# Molecular recognition between a nanobody and a putative ATP-dependent zinc protease

A binder at this site faces a problem of mixed chemistry. The target, a putative ATP-dependent zinc protease domain-containing protein, presents an acidic helix beside a loop and strands rich in nonpolar side chains, with basic residues nearby. The nanobody must cover the nonpolar surface without stranding charges or backbone groups that would otherwise bond to water.

Target sequence, possibly a single domain: MFAIMKKNKVIVGLTEPVIVIGKDSIGSIAKFDTGAARSSIDEGLAEKACLGPVVRWVRIRSSSLGIQYQRRPVVKAELEIKGKKIKAEVNLAKRSHSSLKVLIGRDIIHGNFIIDIDETHESHKECDLREKW

Starting nanobody: EVQLVESGGGLVQAGGSLRLSCAASGSLSGVRYMGWYRQAPGKQRVVVASISSRGDTGYSNSVKGRFTISRDNAKNTVYLQMNSLKPEDTAVYYCWLWKLGVGPYWGQGTQVTVSS

Here is the predicted structure of the unmutated complex.
Amino acid sequence: MFAIMKKNKVIVGLTEPVIVIGKDSIGSIAKFDTGAARSSIDEGLAEKACLGPVVRWVRIRSSSLGIQYQRRPVVKAELEIKGKKIKAEVNLAKRSHSSLKVLIGRDIIHGNFIIDIDETHESHKECDLREKW
Amino acid sequence: EVQLVESGGGLVQAGGSLRLSCAASGSLSGVRYMGWYRQAPGKQRVVVASISSRGDTGYSNSVKGRFTISRDNAKNTVYLQMNSLKPEDTAVYYCWLWKLGVGPYWGQGTQVTVSS
Repeated sequence: MFAIMKKNKVIVGLTEPVIVIGKDSIGSIAKFDTGAARSSIDEGLAEKACLGPVVRWVRIRSSSLGIQYQRRPVVKAELEIKGKKIKAEVNLAKRSHSSLKVLIGRDIIHGNFIIDIDETHESHKECDLREKW
Repeated sequence: EVQLVESGGGLVQAGGSLRLSCAASGSLSGVRYMGWYRQAPGKQRVVVASISSRGDTGYSNSVKGRFTISRDNAKNTVYLQMNSLKPEDTAVYYCWLWKLGVGPYWGQGTQVTVSS
């Protein structure tokens, strides 16, 4: 019975190419992170894709100072990963120094994706082409 | 550094209108989003309306059709036109903006009180 209910999920590695679709479509790399409850997009990438307006604010726990909370804006976004289009609300994060500009948390993984870490190698090689790396 | 100055709040009868203004000054390069949130006593802050640097607007369901956000780029000012006001709209209204690479700036707030 449960096997019949697991339809339409896409198998992904720990990283995958992603298209962020706002008024402009921008390609990037997504990290799938089961340790994150909420998904986020680099604020610079969100600007390039013309995401917005802000629909709400969320409090995010800062890892650098324990219980300290950071407030982040939330925008609507459409993401395409391996041909699957997902409409979601994502918070904006400062990820300017990371090649992984999109973080896919449990809010998007649930019901949509199965993570197979053996699928990761192809997406990781694309990150290595950045000159500054 | 950015400074935000709100004005236009006050007491109004239900069904009435108010126009809030938020003048921004200081280093404004990189401002990507601006808007208004409100906070009633004992309640969490909620976004009321927002506008992007490209002019895209959004509204909470509770105010859609009644409130209009706009901006005047020459004056660096954001407006909130509030029509058909209800007692439930009573709150402190805060202007905010988000500057890329820096984060949020918040205004001091302006009280809006809607009497029945």

All structures and binding changes described here come from computation, and none has been checked by experiment. Numbering is sequential along each chain rather than by antibody convention. Each design is built on and compared with the baseline, the best design so far.

## 1. R32->L and R54->Q

Together, R32->L in CDR1 and R54->Q in CDR2 are expected to enhance affinity greatly. L32 keeps the packing against target E47 but loses the arginine's hydrogen bond to the backbone of target L51, against which binder Y33 now packs. Q54, like R54, touches target C50. Shedding two long, charged side chains may help the loops settle, though neither substitution can be credited alone. Both enter the baseline.

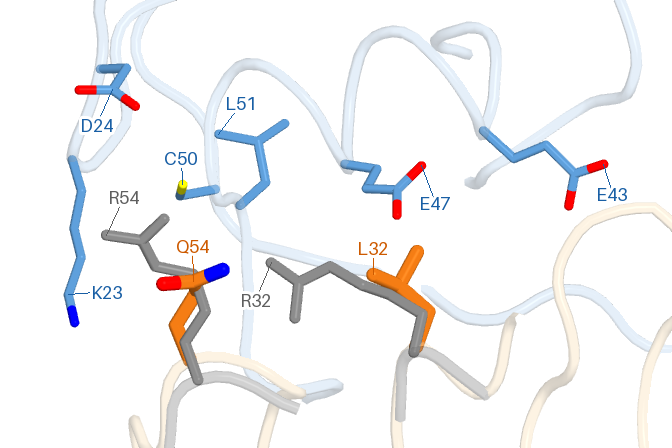
R32->L and R54->Q near target K23, E47, C50 and L51, with old side chains gray, new ones orange and target residues blue. Dashes in these pictures mark polar contacts in a single prediction; some don't hold up in repeat predictions, and the text doesn't count them.

## 2. Y33->G

The CDR1 substitution Y33->G is far inferior by the score. The tyrosine hydrogen-bonds to the target's L51 backbone and packs against L51, V54, V75 and L92, whereas glycine makes no lasting contact. A large ring with a polar tip appears well suited to this nonpolar patch edged by exposed backbone. Y33 stays.

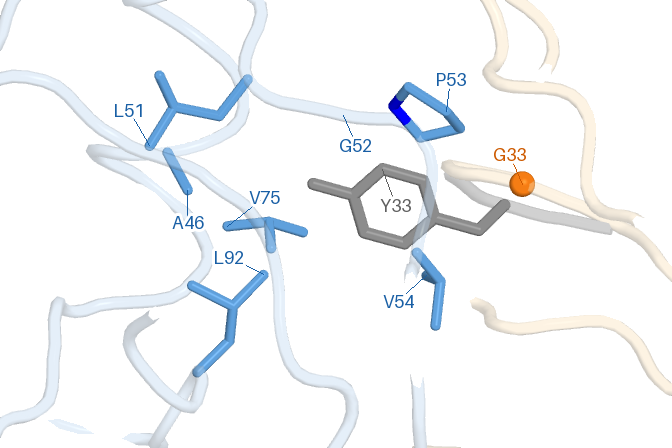
Y33->G beside target L51, V54, V75 and L92.

## 3. L32->Y

Placing a ring in CDR1 with L32->Y is expected to reduce affinity. Either side chain rests on target E47, and binder L100 gains a contact there too. However, binder Y33 loses its packing on target L51, and binder G101 its backbone hydrogen bond to target K94. The larger ring may disturb its neighbors, and leucine is retained.

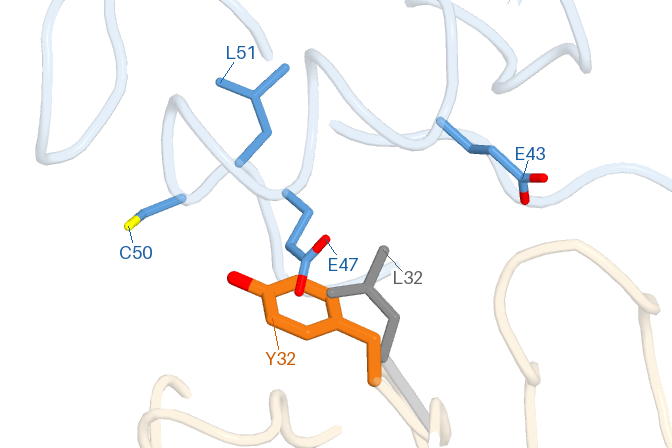
L32->Y near target E43, E47 and L51.

## 4. S50->L and L100->R

A large drop in predicted affinity follows S50->L in CDR2 and L100->R in CDR3. In the baseline, S50 packs on target V54 and hydrogen-bonds to its backbone, while L100 lies against target E43. The variant cannot be placed reliably. Arginine might seem a natural partner for the acidic helix, but any benefit could be masked by leucine's inability to replace the serine hydroxyl. Neither substitution is kept.

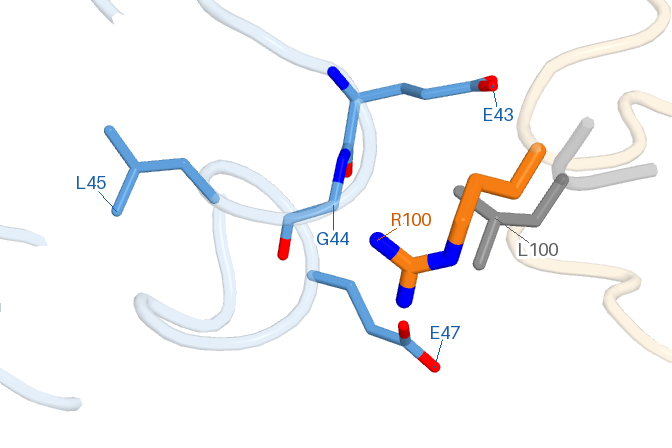
L100->R near target E43 and E47, with the variant overlaid on the baseline pose.

## 5. M34->L and G58->H

By the score, combining M34->L in CDR1 with G58->H in CDR2 is superior. Position 34 makes no sustained target contact with either residue. G58 only grazes target P53, whereas histidine packs on P53 and V55, a plausible source of the gain, although an internal effect of L34 remains possible. Binder W98 also trades its hydrogen bond to target E43 for packing, and binder L100 reaches E47. The pair is carried forward.

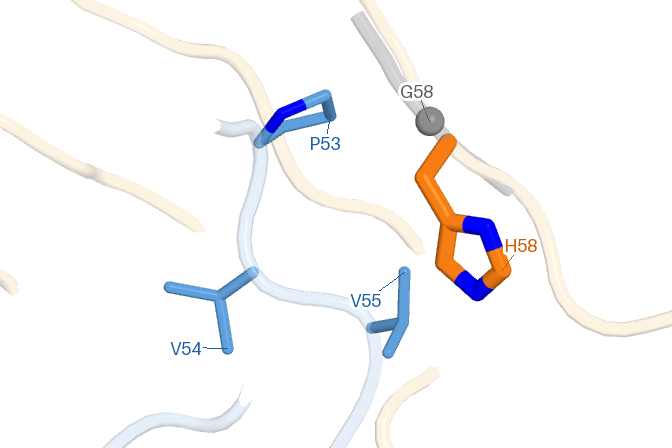
G58->H beside target P53, V54 and V55.

## 6. Y33->L and S52->G

With Y33->L in CDR1 and S52->G in CDR2, affinity is expected to fall sharply. Baseline Y33 spans target L51 through V54 as well as V75 and L92, and S52 touches target P53. The variant has no dependable binding pose. Leucine lacks tyrosine's reach and hydroxyl, which could explain the loss, but glycine's added flexibility may contribute. The baseline stands.

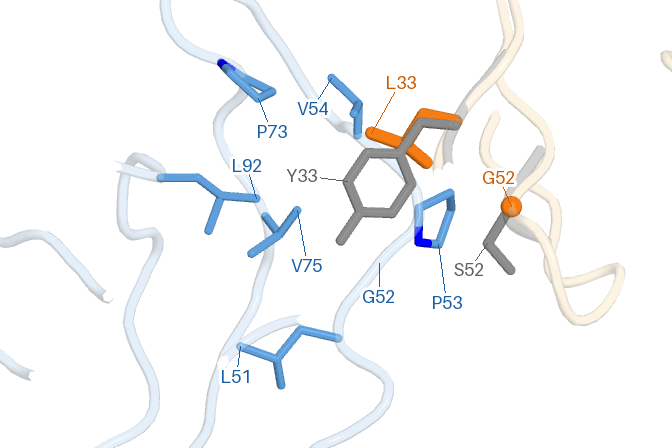
Y33->L and S52->G near target L51, P53, V54 and L92, overlaid on the baseline pose.

## 7. I51->D and W96->E

The design carrying I51->D in CDR2 and W96->E in CDR3 scores as far inferior. Binder I51 scarcely meets target P53, but W96 covers target V54 and W57. The variant's position on the target is uncertain. A carboxylate would be costly to bury on that nonpolar surface, and aspartate at 51, normally an inward-facing position, may unsettle the nanobody itself. Both are discarded.

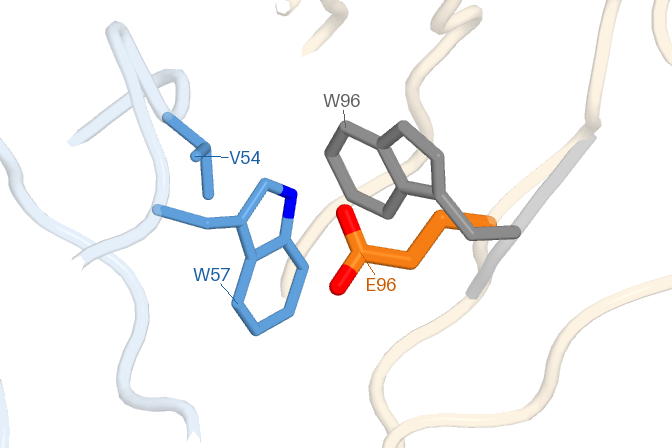
W96->E beside target V54 and W57, overlaid on the baseline pose.

## 8. S52->T and Q54->R

Two CDR2 substitutions, S52->T and Q54->R, leave predicted affinity essentially unchanged. Threonine adds target G52 to the P53 contact. Q54, which in this baseline touches target K23, gives way to an arginine that packs on C50 and brings its positive charge near that lysine. Binder Y33 loses target P53 and V75, while binder W98 exchanges packing on E43 for a hydrogen bond. Gains and losses may cancel, and the baseline is unaltered.

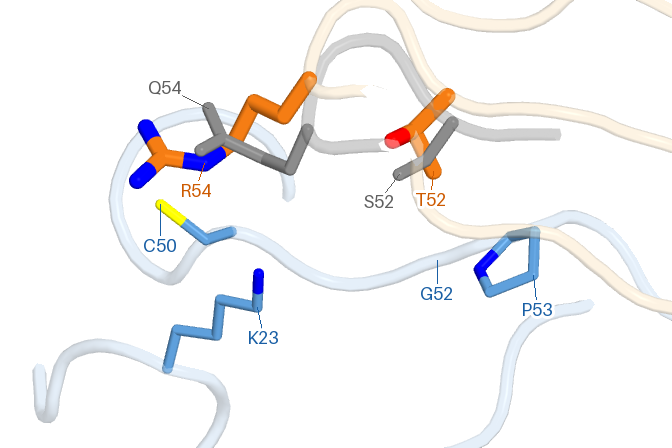
S52->T and Q54->R near target K23, C50, G52 and P53.

## 9. S50->W and W96->V

Pairing S50->W in CDR2 with W96->V in CDR3 is expected to reduce affinity severely. Both original residues contact target V54, and no convincing complex emerges without them. Tryptophan probably crowds the serine's place against the backbone, while valine would cover less of target W57. Either could be responsible, and neither is adopted.

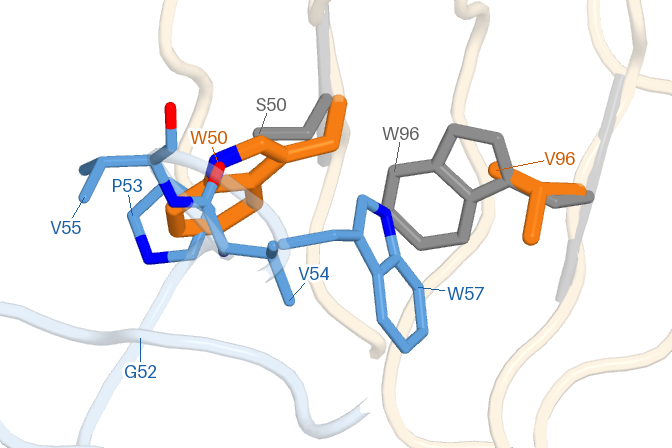
S50->W and W96->V near target V54 and W57, overlaid on the baseline pose.

## 10. W98->Y

In CDR3, W98->Y is expected to enhance affinity. Tyrosine preserves the packing on target W57 and P73, and hydrogen-bonds to target E43 where the baseline tryptophan only packs. This outcome comes despite binder L100 losing target E47 and binder G101 losing its bond to K94. A phenol may fit this boundary between nonpolar and acidic surfaces better than an indole. Y98 joins the baseline.

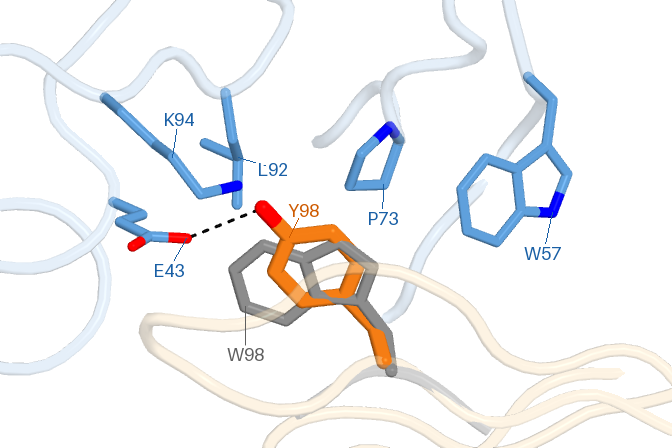
W98->Y among target E43, W57 and P73.

## 11. L32->I and Y98->W

L32->I in CDR1, together with the CDR3 reversal Y98->W, is inferior by the score. Isoleucine still touches target E47, and tryptophan packs on target W57 and P73 and here also hydrogen-bonds to E43. The contacts therefore do not explain the loss, and they caution against crediting tyrosine's advantage to that bond alone. L32 and Y98 remain.

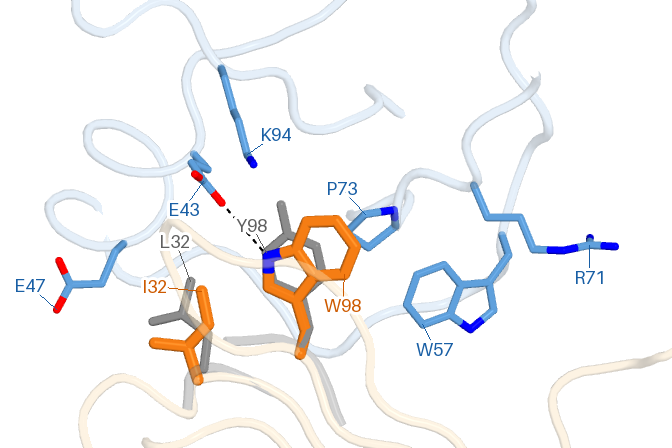
L32->I and Y98->W near target E43, E47, W57 and P73.

## 12. L32->R and Y33->H

Predicted affinity declines with the adjacent CDR1 substitutions L32->R and Y33->H. Arginine adds a salt bridge to its packing on target E47, and binder D56 gains target P53. Histidine, however, retains only target V54 from tyrosine's broad footprint and loses the bond to the L51 backbone. An exposed ion pair seems insufficient to repay that loss, so the baseline holds.

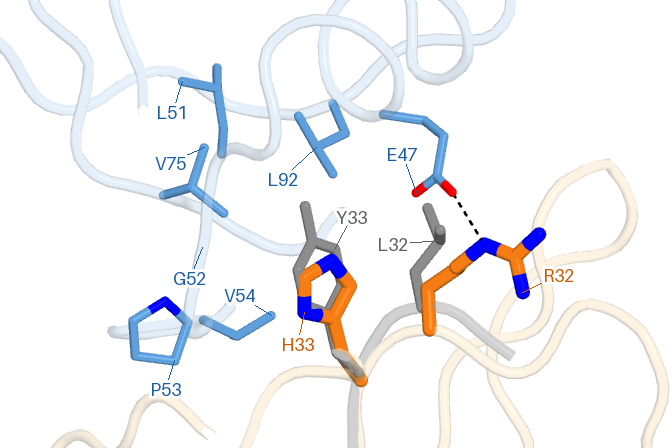
L32->R and Y33->H near target E47, L51, V54 and L92.

## 13. H58->I

The score is about the same after H58->I in CDR2. Isoleucine covers target P53 and V55 as histidine does, although binder S50 loses its packing on V54. This suggests that the position calls for bulk more than for imidazole chemistry. H58 is kept.

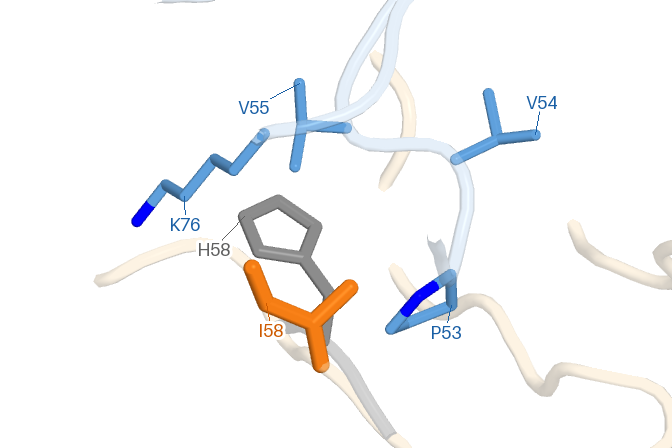
H58->I beside target P53 and V55.

## 14. G101->Y

G101->Y in CDR3 is expected to have little effect on affinity. The backbone hydrogen bond to target E43 persists, while the new side chain packs on target D42, E43, G44, K94 and S96 and hydrogen-bonds to D42 and the G44 backbone. Binder Y98 also gains packing on E43 and a bond to K94. Stripping water from so polar a patch may cost as much as these contacts return. Glycine stays.

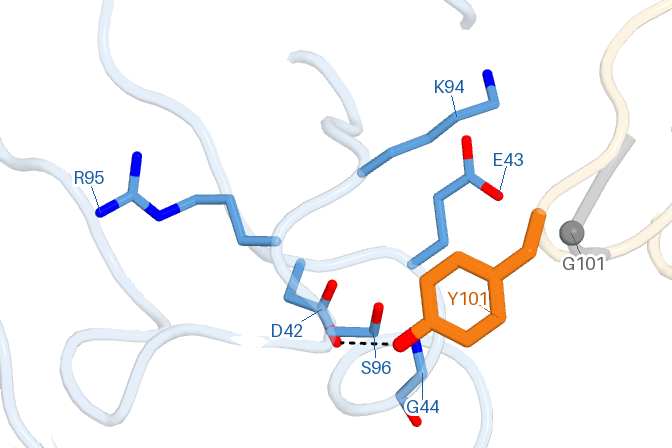
G101->Y among target D42, E43, G44, K94 and S96.

## 15. S50->N and L100->I

S50->N in CDR2 and L100->I in CDR3 give an inferior score. Asparagine preserves both the packing and the backbone hydrogen bond at target V54, and isoleucine touches target E47 as well as E43. Binder framework residue V47 loses target V55, hinting at a small displacement, but the cause is unresolved. The baseline is retained.

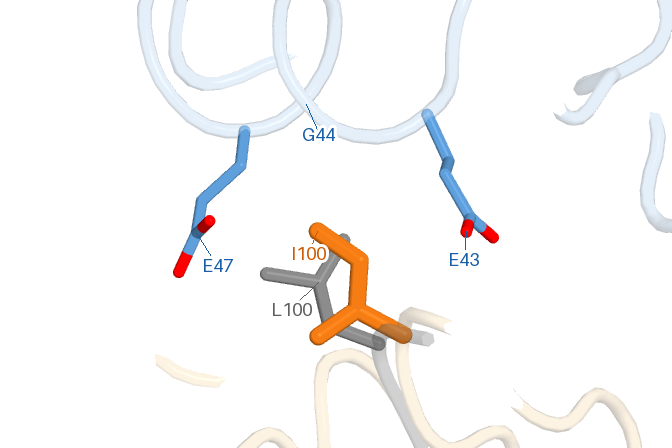
L100->I near target E43, G44 and E47.

## 16. S50->M

On its own, S50->M in CDR2 is expected to reduce affinity greatly. Serine's close contact and hydrogen bond with target V54 give way to a complex with no reliable pose. Leucine and tryptophan here accompany the same result, whereas asparagine accompanies a milder loss, suggesting a tight space that needs a small hydrogen-bonding group. S50 stays.

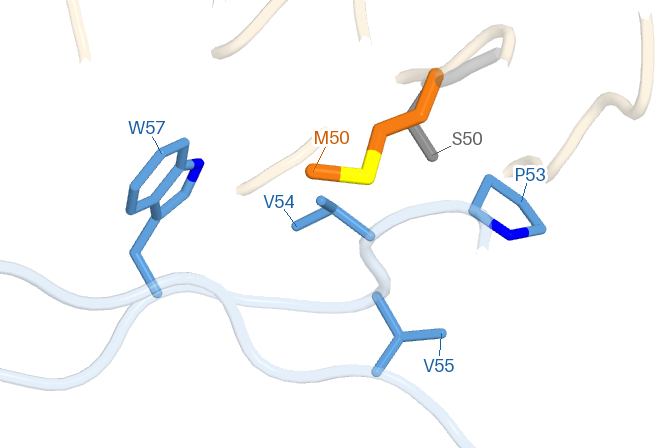
S50->M beside target P53, V54, V55 and W57, overlaid on the baseline pose.

## What the predictions favor

Design 10 is the best overall, combining R32->L, M34->L, R54->Q, G58->H and W98->Y. Its interface is modelled with confidence, and it is far superior to the starting nanobody by the score.

Final nanobody: EVQLVESGGGLVQAGGSLRLSCAASGSLSGVLYLGWYRQAPGKQRVVVASISSQGDTHYSNSVKGRFTISRDNAKNTVYLQMNSLKPEDTAVYYCWLYKLGVGPYWGQGTQVTVSS

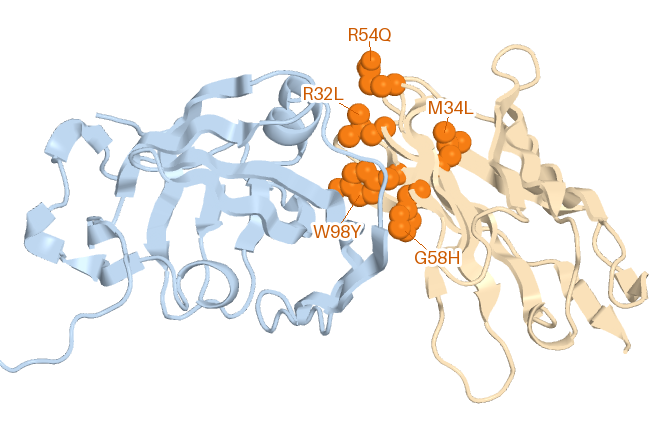
The final complex, with the target pale blue, the binder pale orange and side chains that differ from the start as orange spheres.

The predictions favor a binder that covers the target's nonpolar surface while satisfying the backbone running through it. Binder Y33 supplies a broad ring and a hydrogen bond to target L51, and S50 a compact hydroxyl for the V54 backbone. Y98 links target W57 and P73 to E43. W96 covers target V54 and W57, though it is only ever replaced alongside another residue. Around this core, leucine is preferred at binder position 32, and histidine or isoleucine serves at 58. Binder D56 pairs with target K23, and framework V47 and W106 extend the strand contact, but their importance is untested.

The changes to avoid are a smaller side chain at binder position 33, a bulky one at 50, tyrosine at 32 and, less certainly, a small or charged residue at 96. Extra contacts with the polar rim, such as those of Y101, bring no predicted gain in affinity.